Q: The target is a saurian spermine N(1)-acetyltransferase 1, or a domain of it: MSSNSLNRFRVRPAEPRDCTEILRLIKELAAFENMPNAVKVTETDLLRDGFGSRPFFQCLIAEANKDDAMQETDIVGFAMYYYTYDPWIGKLLYLEDFYVMDEYRGWGIGTELLKRLSQQSKPTAAACISLLLFGTSHL

The starting minibinder is: RRRRLAPADAEDVSIFRFRFEDGFDITVAIFKDDDDDDDDFPSYVLLMLEYDGELTPIEVKPGTLANALDAIL

In silico complex, binder last:
């Protein structure tokens, strides 16, 4: 990918050290959704709930190069997800939050986040068949 | 017997397809299962991602869909 040769951004699993930046992005997303004071979770909550012995969520983050001369990166996007189980269609990946900062849109970051999510779990045949049965006449 | 809305009976079922040049395709299915009570007006969104020969279903919180679509440009 030609943009990858310029090393503009990368997507990786979040680590405990990312909790400060993840919380910042959660708050930015809440502000975009017109509720800037709605976020009650803290960094300590994120550490406990996402990186403890029994994680309640998983998170991918996007890092973008801010300044090549200083080798600086910014955390500019995230996808927060977890698995649910539907008794009719099986295991599903549930995407809770998804956000890329406005100034980094158009870089392909959102697409890369989704591609990485698609690599997390194999879909069940029942889920694919159920979607086709409900949507075939639309095509 | 399934209890999900059938396509022919569901006026609130919408399907959108996005195709990208690298063989990454996204199908978005939006379902509405309650149209008369605003307190619990649940709908749900499924993304079907097709990439590298694999189909991956992802359920998306409805409020998150717009952010995801905006971010994939």
């Amino acid at each position: 990918m030609s943009s990858n040769s310029l090393n503009r951004f990368r997507v990786r699993p979040a680590e405990p050290r990312d909790c400060t930046e993840i919380l910042r992005l959660i708050k930015e997303l809440a502000a975009f959704e017109n509720m800037p004071n709605a976020v009650k979770v803290t960094e300590t909550d994120l550490l406990r709930d996402g990186f403890g012995s029994r994680p309640f969520f998983q998170c991918l983050i996007a890092e973008a190069n801010k300044d090549d001369a200083m080798q600086e990166t910014d955390i500019v996007g995230f996808a927060m997800y977890y698995y649910t189980y539907d008794p009719w269609i099986g295991k599903l990946l549930y995407l809770e939050d998804f956000y890329v900062m406005d100034e980094y849109r158009g870089w392909g970051i959102g697409t890369e986040l989704l591609k990485r999510l698609s690599q997390q779990s194999k879909p069940t045949a029942a889920a694919c068949i159920s979607l086709l049965l409900f949507g075939t006449s639309h095509l | 017997r399934r209890r999900r809305l059938a396509p022919a009976d569901a006026e609130d079922v919408s399907i959108f397809r996005f195709r990208f040049e690298d063989g990454f395709d996204i199908t978005v299915a939006i379902f509405k299962d309650d149209d008369d009570d605003d307190d619990d007006f649940p709908s749900y969104v499924l993304l079907m991602l097709e990439y590298d020969g694999e189909l991956t279903p992802i359920e998306v919180k409805p409020g998150t869909l717009a952010n995801a679509l905006d971010a994939i440009l």

How does it sit?

A: The binder's fourth strand pairs with a target strand, through backbone hydrogen bonds from Glu59 and Lys61 to Leu93 and Leu95. Binder Phe24, Leu49 and Ile72 cover the target helix around Leu114, while the binder's own helix rests on target Phe98. All structures and outcomes here are computed, not measured. Each mutant is compared with the reference, the best design so far.

Q: Binder Arg4 lies against target Trp88, and Val60 against Leu95. Do arginine 4 to methionine and valine 60 to leucine give a gain of affinity?

A: No, they reduce predicted affinity. Leu60 keeps its partner, but Met4 leaves Trp88 and only grazes target Asp86 and Ile89. Losing arginine's attraction to the aromatic ring may matter, though either edit could be responsible.

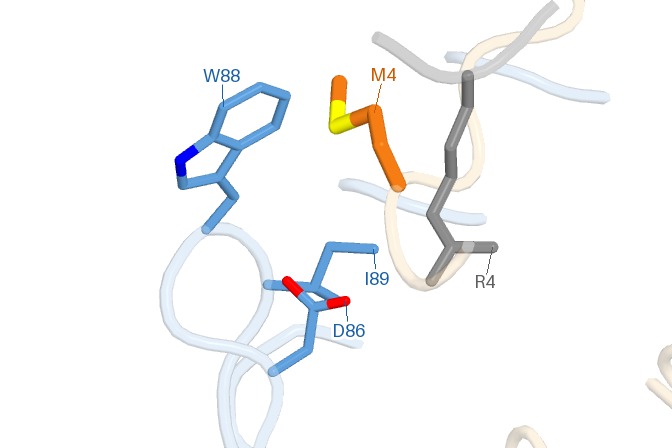
Arginine 4 to methionine near target Asp86, Trp88 and Ile89, with the old binder overlaid on the new pose, the old side chain gray, the new orange and target residues blue. These views use one predicted model apiece and draw its polar contacts as dashes; the discussion ignores those that don't recur across predictions.

Q: Binder Glu59 and Lys61 both touch target Tyr94, and Lys61 forms a salt bridge with Glu96. With glutamate 59 to arginine and lysine 61 to methionine, is binding tightened or loosened?

A: Loosened, by the look of the model. Arg59 keeps its backbone bonds and adds target Leu92. Met61 loses both the salt bridge and the backbone bond to Leu95, which may weaken the strand pairing.

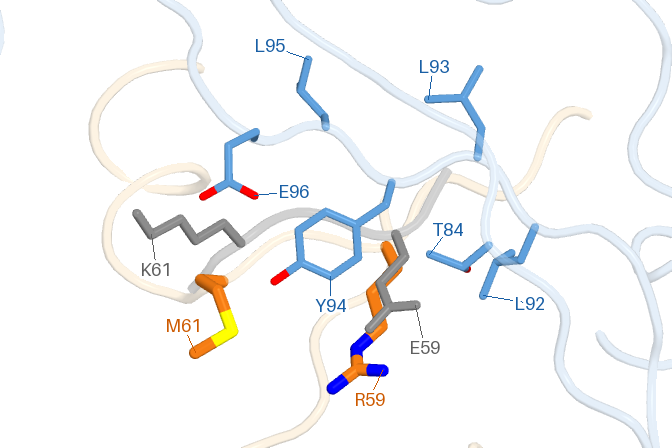
Glutamate 59 to arginine and lysine 61 to methionine along target Leu92 to Glu96.

Q: Binder Pro7 has no steady contact, while Arg4 touches target Trp88. Tell me whether arginine 4 to lysine and proline 7 to leucine affect binding.

A: They don't appear to in the prediction. Lys4 moves to target Asp86 and Leu7 reaches Leu132, so new contacts may offset the lost one.

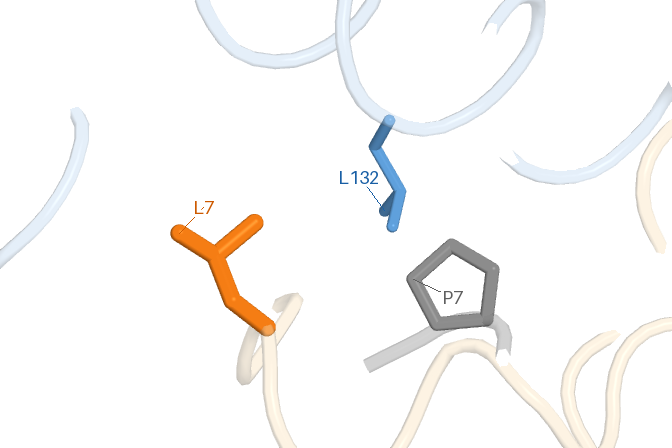
Proline 7 to leucine near target Leu132, with the old binder overlaid on the new pose.

Q: Binder Arg3 has no lasting partner, and Phe20 brushes target Thr111. Do arginine 3 to tyrosine and phenylalanine 20 to methionine hurt?

A: Yes, they hurt predicted binding. Tyr3 finds no partner and Met20 still only brushes Thr111. Binder Asp22 loses its salt bridge to target Lys115, possibly because the neighbouring strand settles differently.

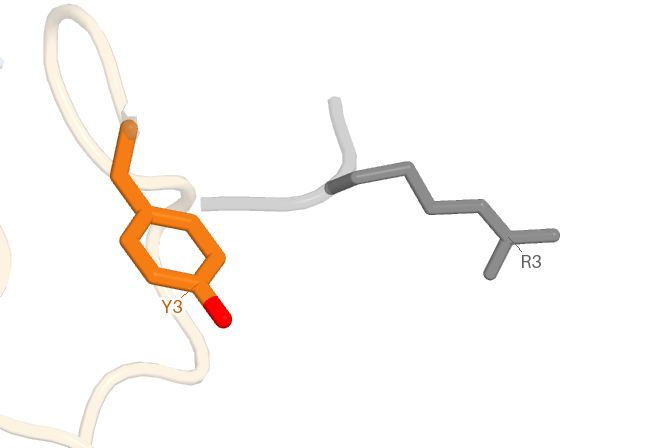
Arginine 3 to tyrosine, with the old binder overlaid on the new pose and no target residue close enough to draw.

Q: Binder Leu55 grazes target Pro123, and Ile58 sits against Leu93 and Leu117. Would binding be better or worse after leucine 55 to proline and isoleucine 58 to valine?

A: Neither, it is predicted to be similar. Pro55 skims target Ala126, and Val58 holds both leucines, suggesting that a smaller hydrophobic side chain suffices there.

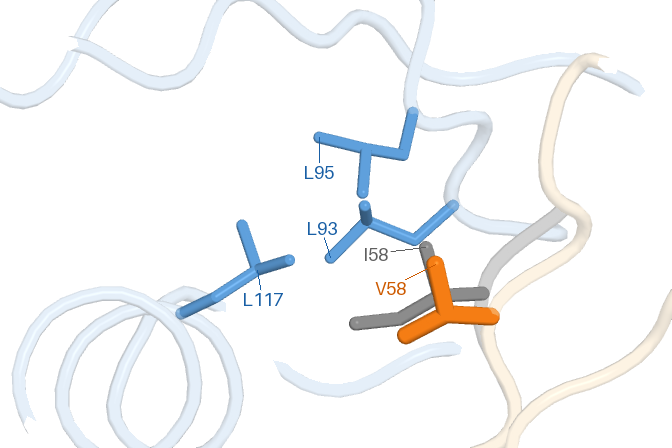
Isoleucine 58 to valine beside target Leu93, Leu95 and Leu117.

Q: Binder Ile15 has no steady contact, and Asp70 just reaches target Arg105. Do isoleucine 15 to asparagine and aspartate 70 to arginine raise affinity?

A: Yes, predicted affinity improves, and this mutant becomes the reference. Asn15 only grazes target Leu133. Arg70 lies against target Phe32 and Arg105 and makes a backbone hydrogen bond with the latter. Its reach plausibly outweighs the nearby like charge, though neither edit is tried alone.

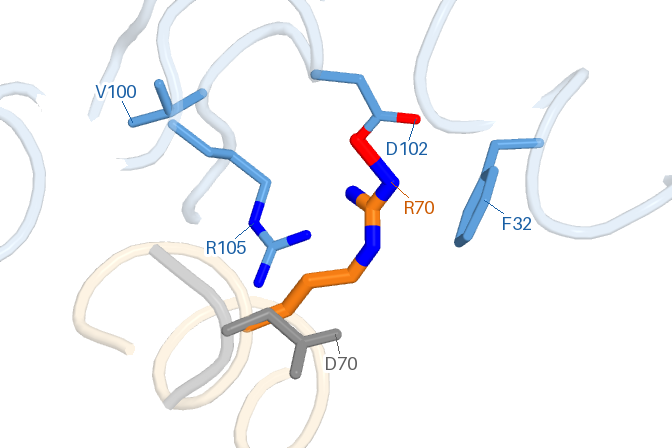
Aspartate 70 to arginine among target Phe32, Val100, Asp102 and Arg105.

Q: Binder Tyr44 lacks a steady partner, while Pro57 touches target Leu92, Pro123 and Ile129. With tyrosine 44 to arginine and proline 57 to alanine, is binding tightened or loosened?

A: Tightened, according to the model, so both edits join the reference. Arg44 forms a salt bridge with target Asp86, while Ala57 keeps only Ile129. The charge pair may supply the gain, or alanine may suit the strand better than proline.

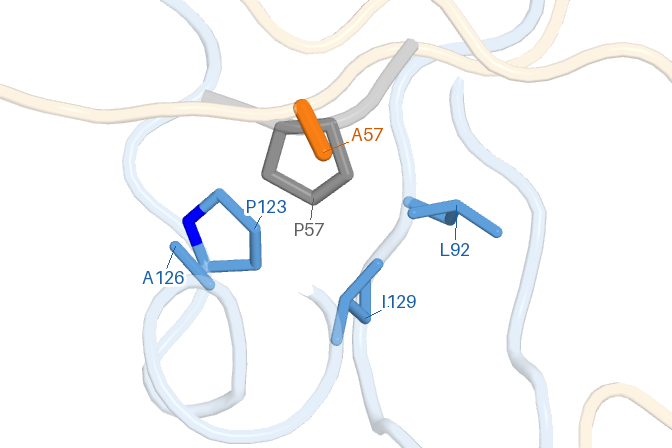
Proline 57 to alanine near target Leu92, Pro123, Ala126 and Ile129.

Q: Binder Asn15 skims target Leu133, and Glu59 pairs with the target strand beside Tyr94. Tell me whether asparagine 15 to histidine and glutamate 59 to methionine affect binding.

A: They seem to: predicted binding weakens sharply. His15 touches target Phe134 and Met59 keeps glutamate's contacts. The salt bridge from binder Arg44 to Asp86 disappears, but the contacts at the edited positions don't explain the drop.

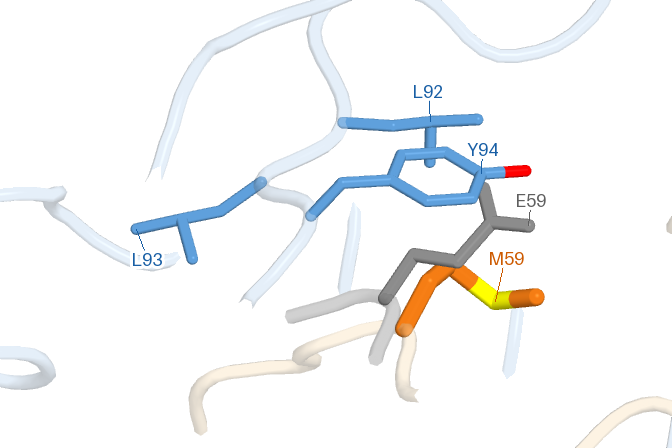
Glutamate 59 to methionine beside target Leu92, Leu93 and Tyr94.

Q: Binder Gly63 barely reaches target Glu33, and Glu59 bonds to Leu93 and Leu95. Do glutamate 59 to proline and glycine 63 to arginine hurt?

A: Yes, predicted binding suffers badly. Arg63 gains salt bridges to target Glu33 and Asp97, but Pro59 loses both backbone bonds and the binder shifts. Proline has no amide hydrogen to donate, which probably disrupts the pairing.

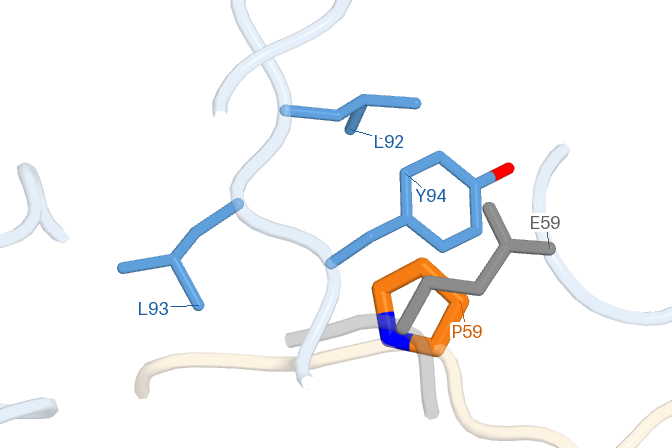
Glutamate 59 to proline beside target Leu92, Leu93 and Tyr94.

Q: Binder Ala8 has no regular contact, and Asn67 hydrogen-bonds to target Glu33. Would binding be better or worse after alanine 8 to lysine and asparagine 67 to glutamine?

A: Neither, it should be similar by the prediction. Lys8 stays free, and Gln67 trades the hydrogen bond for contact with target Leu29 and Phe32, apparently an even exchange.

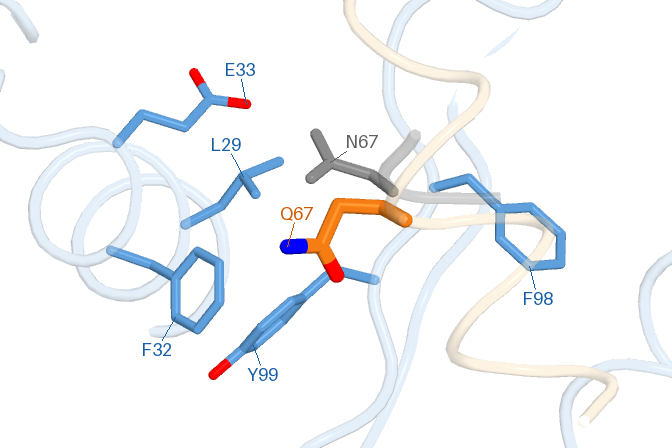
Asparagine 67 to glutamine near target Leu29, Phe32 and Glu33.

Q: Binder Ala6 rests on target Trp88, and Gly63 grazes Glu33. Do alanine 6 to lysine and glycine 63 to arginine bring a gain of affinity?

A: No, they reduce computed affinity. Arg63 again forms a salt bridge with Glu33, while Lys6 only skims target Trp88 and Leu132. Poorer packing on the tryptophan, or the loss of glycine where the binder's helix begins, may outweigh that bridge.

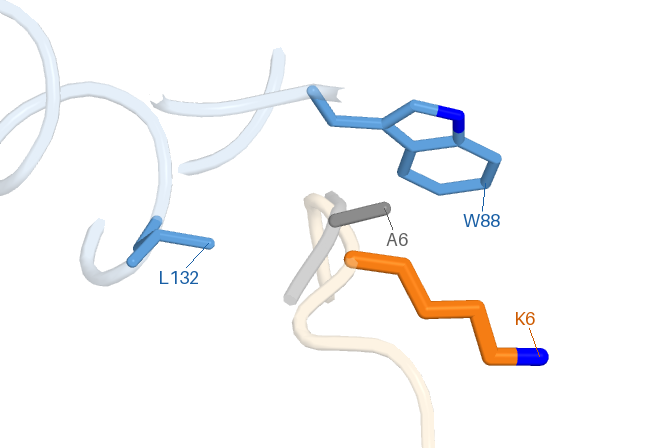
Alanine 6 to lysine near target Trp88 and Leu132.

Q: Binder Glu59 and Lys61 hold the target strand from Leu93 to Glu96. With glutamate 59 to isoleucine and lysine 61 to arginine, is binding tightened or loosened?

A: Greatly loosened, the model suggests. Ile59 keeps its backbone bonds and adds target Leu92. Arg61 preserves the Glu96 salt bridge but loses Tyr94 and the backbone bond to Leu95, and binder Arg44 parts from Asp86. Keeping the charge at 61 is apparently not enough.

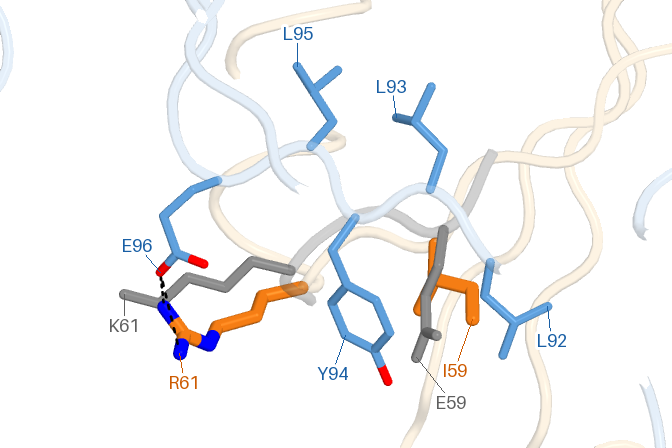
Glutamate 59 to isoleucine and lysine 61 to arginine along target Leu92 to Glu96.

Q: Binder Ala57 touches target Ile129. Thr64 hydrogen-bonds to the backbone of target Glu96 and nestles against Asp97 and Phe98. Tell me whether alanine 57 to leucine and threonine 64 to tryptophan affect binding.

A: They seem to: modelled binding is far weaker. Leu57 moves to target Leu92 and Thr124. Trp64 gives up threonine's contacts for target Leu29 and Glu33, and binder Lys61 loses its backbone bond. The large ring probably cannot fit where the small hydroxyl side chain does.

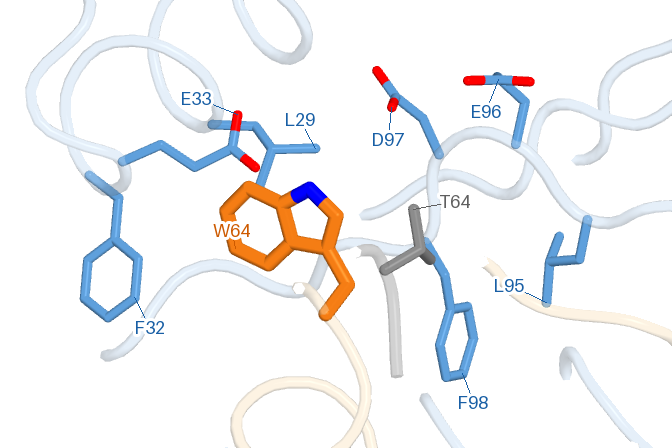
Threonine 64 to tryptophan among target Leu29, Glu33, Glu96, Asp97 and Phe98.

Q: Binder Phe20 now lies against target Thr111, and Leu73 brushes Arg105. Do phenylalanine 20 to isoleucine and leucine 73 to glutamine hurt?

A: No, predicted binding is essentially unchanged. Ile20 keeps Thr111, and Gln73 grazes target Gly106. Binder Glu21 replaces Asp22 in the salt bridge to Lys115, which may preserve the balance.

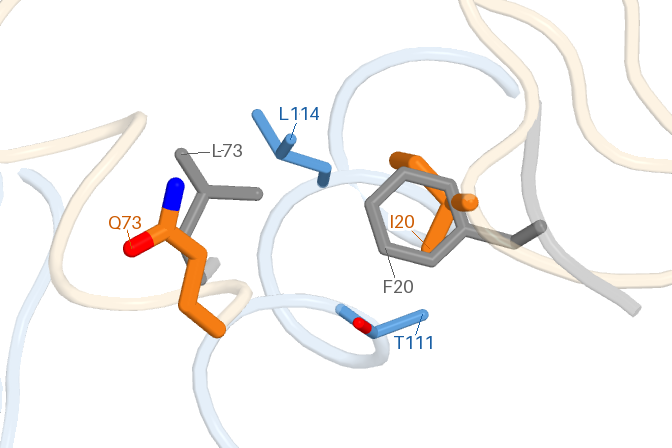
Phenylalanine 20 to isoleucine and leucine 73 to glutamine, with target Thr111 and Leu114.

Q: Binder Lys61 has its salt bridge to target Glu96, and Asn67 its hydrogen bond to Glu33. Would binding be better or worse after lysine 61 to glutamate and asparagine 67 to valine?

A: Neither, the prediction is similar. Glu61 faces a like charge at Glu96, yet keeps the backbone bond to Leu95 and hydrogen-bonds to Tyr94. Val67 meets target Leu29, Phe32 and Tyr99. Pairing seems to matter more than charge at 61, although valine could be compensating.

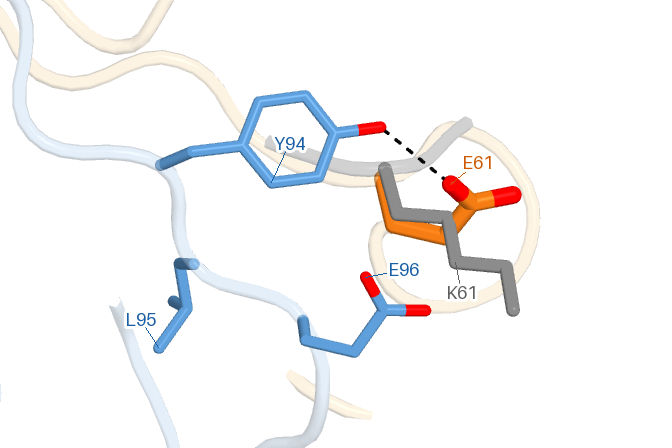
Lysine 61 to glutamate beside target Tyr94, Leu95 and Glu96.

Q: Binder Arg4 rests on target Trp88, and Glu54 has no steady partner. Do arginine 4 to histidine and glutamate 54 to arginine increase affinity?

A: No, predicted affinity is unchanged. His4 stays on Trp88. Arg54 touches target Pro123 and hydrogen-bonds to the backbone at Ser118 and Ser121, but such bonds may do little more than replace bonds to water.

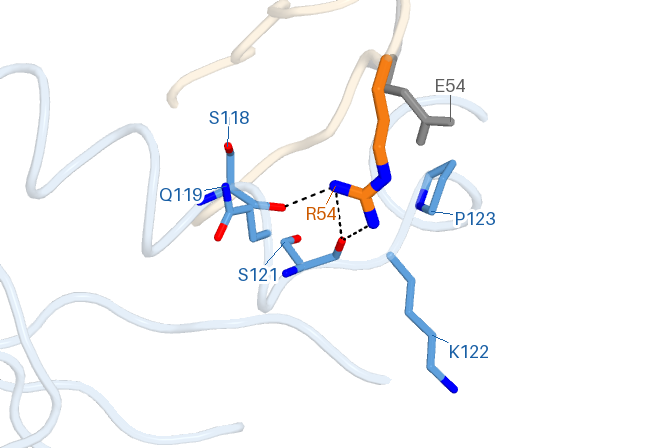
Glutamate 54 to arginine near target Ser118, Ser121 and Pro123.

Q: Binder Ala57 touches target Ile129, and Ile58 sits on Leu93 and Leu95. With alanine 57 to valine and isoleucine 58 to leucine, is binding tightened or loosened?

A: Seemingly neither, in the model. Val57 adds target Ala126, and Leu58 exchanges Leu95 for Leu117. This hydrophobic patch appears to accept modest changes of shape.

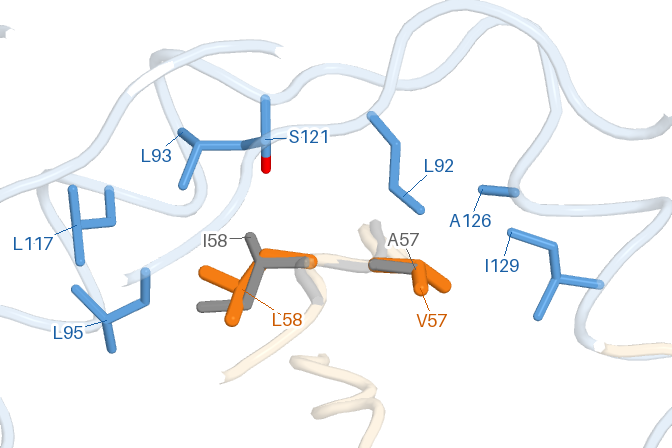
Alanine 57 to valine and isoleucine 58 to leucine among target Leu93, Leu95, Leu117, Ala126 and Ile129.

Q: Binder Thr56 touches target Ser121, and Glu59 lies on Tyr94. Tell me whether threonine 56 to tyrosine and glutamate 59 to valine affect binding.

A: They seem to: computed binding falls steeply. Val59 keeps the strand contacts, and Tyr56 spreads over target Ser118, Ser121, Lys122 and Pro123. The binder shifts and its N-terminal loop leaves target Trp88, Ile89 and Leu132. Tyrosine's bulk or the loss of glutamate could be the cause.

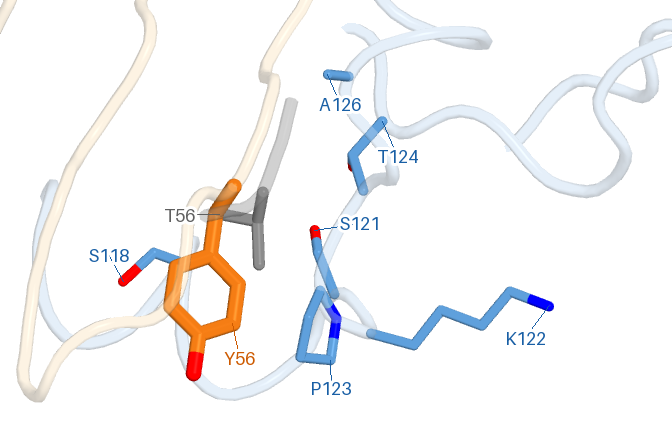
Threonine 56 to tyrosine near target Ser118, Ser121, Lys122 and Pro123.

Q: Binder Glu59 and Thr64 both hydrogen-bond to the target's backbone. Do glutamate 59 to aspartate and threonine 64 to aspartate hurt?

A: Yes, they hurt predicted binding severely. Asp59 keeps the strand contacts, but Asp64 loses threonine's hydrogen bond and packing and sits near the like charge of target Glu33. As with tryptophan at 64, binder Lys61 loses its backbone bond, suggesting that threonine secures this end of the pairing.

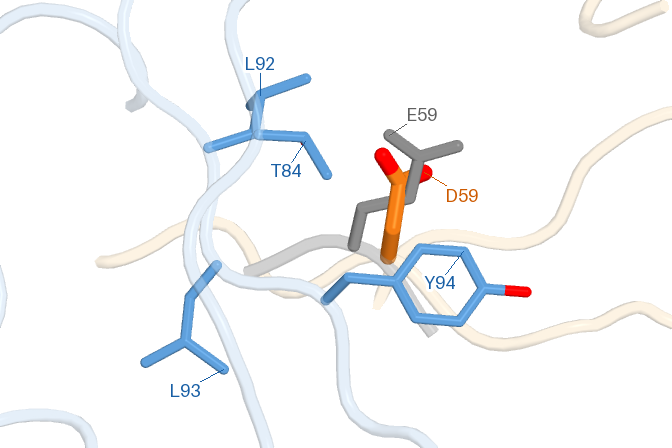
Glutamate 59 to aspartate near target Thr84, Leu92, Leu93 and Tyr94.

Q: Which design is best overall?

A: The one carrying isoleucine 15 to asparagine, aspartate 70 to arginine, tyrosine 44 to arginine and proline 57 to alanine. It is predicted to bind far better than the start, with a confidently modelled interface in which Arg70 also forms a salt bridge with target Asp102.

Its sequence is: RRRRLAPADAEDVSNFRFRFEDGFDITVAIFKDDDDDDDDFPSRVLLMLEYDGELTAIEVKPGTLANALRAIL

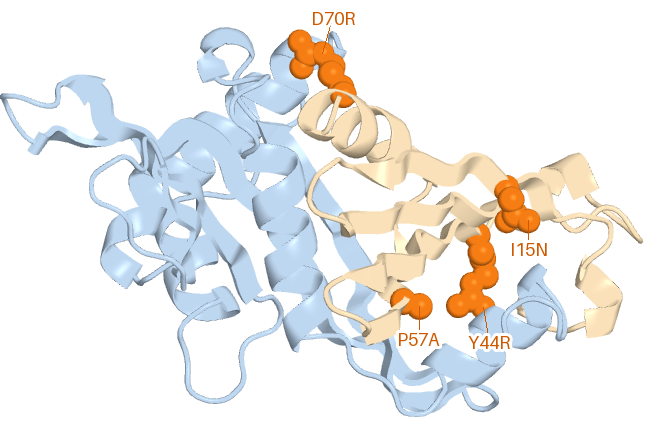
The final complex, with the target pale blue, the binder pale orange and side chains that differ from the start as orange spheres.

Q: What does this target want from a binder?

A: The predictions favor intact backbone pairing from binder positions 59 and 61 to target Leu93 and Leu95, with a small hydroxyl side chain, threonine, at 64. Glutamate is the safest choice at 59: every mutant replacing it fares worse, although each has a second edit and most keep that position's backbone bonds. At 61, lysine and glutamate both preserve the pairing.

They also favor hydrophobic cover from binder Phe24, Leu47 and Ile72 on target Leu114, from Ala68 and Ala71 on Phe98, and from Leu46 and Met48 on Ile129. Positions 57 and 58 suit small to medium aliphatic side chains, and 67 accepts polar or hydrophobic ones. Arginines at 44 and 70, reaching target Asp86 and Asp102, each arrive in a mutant with a predicted gain.

The predictions argue against proline at 59, bulk or negative charge at 64, and, less certainly, arginine at 63 or tyrosine at 56. New contacts seem to count for little when they come at the cost of the strand pairing or the overall fit.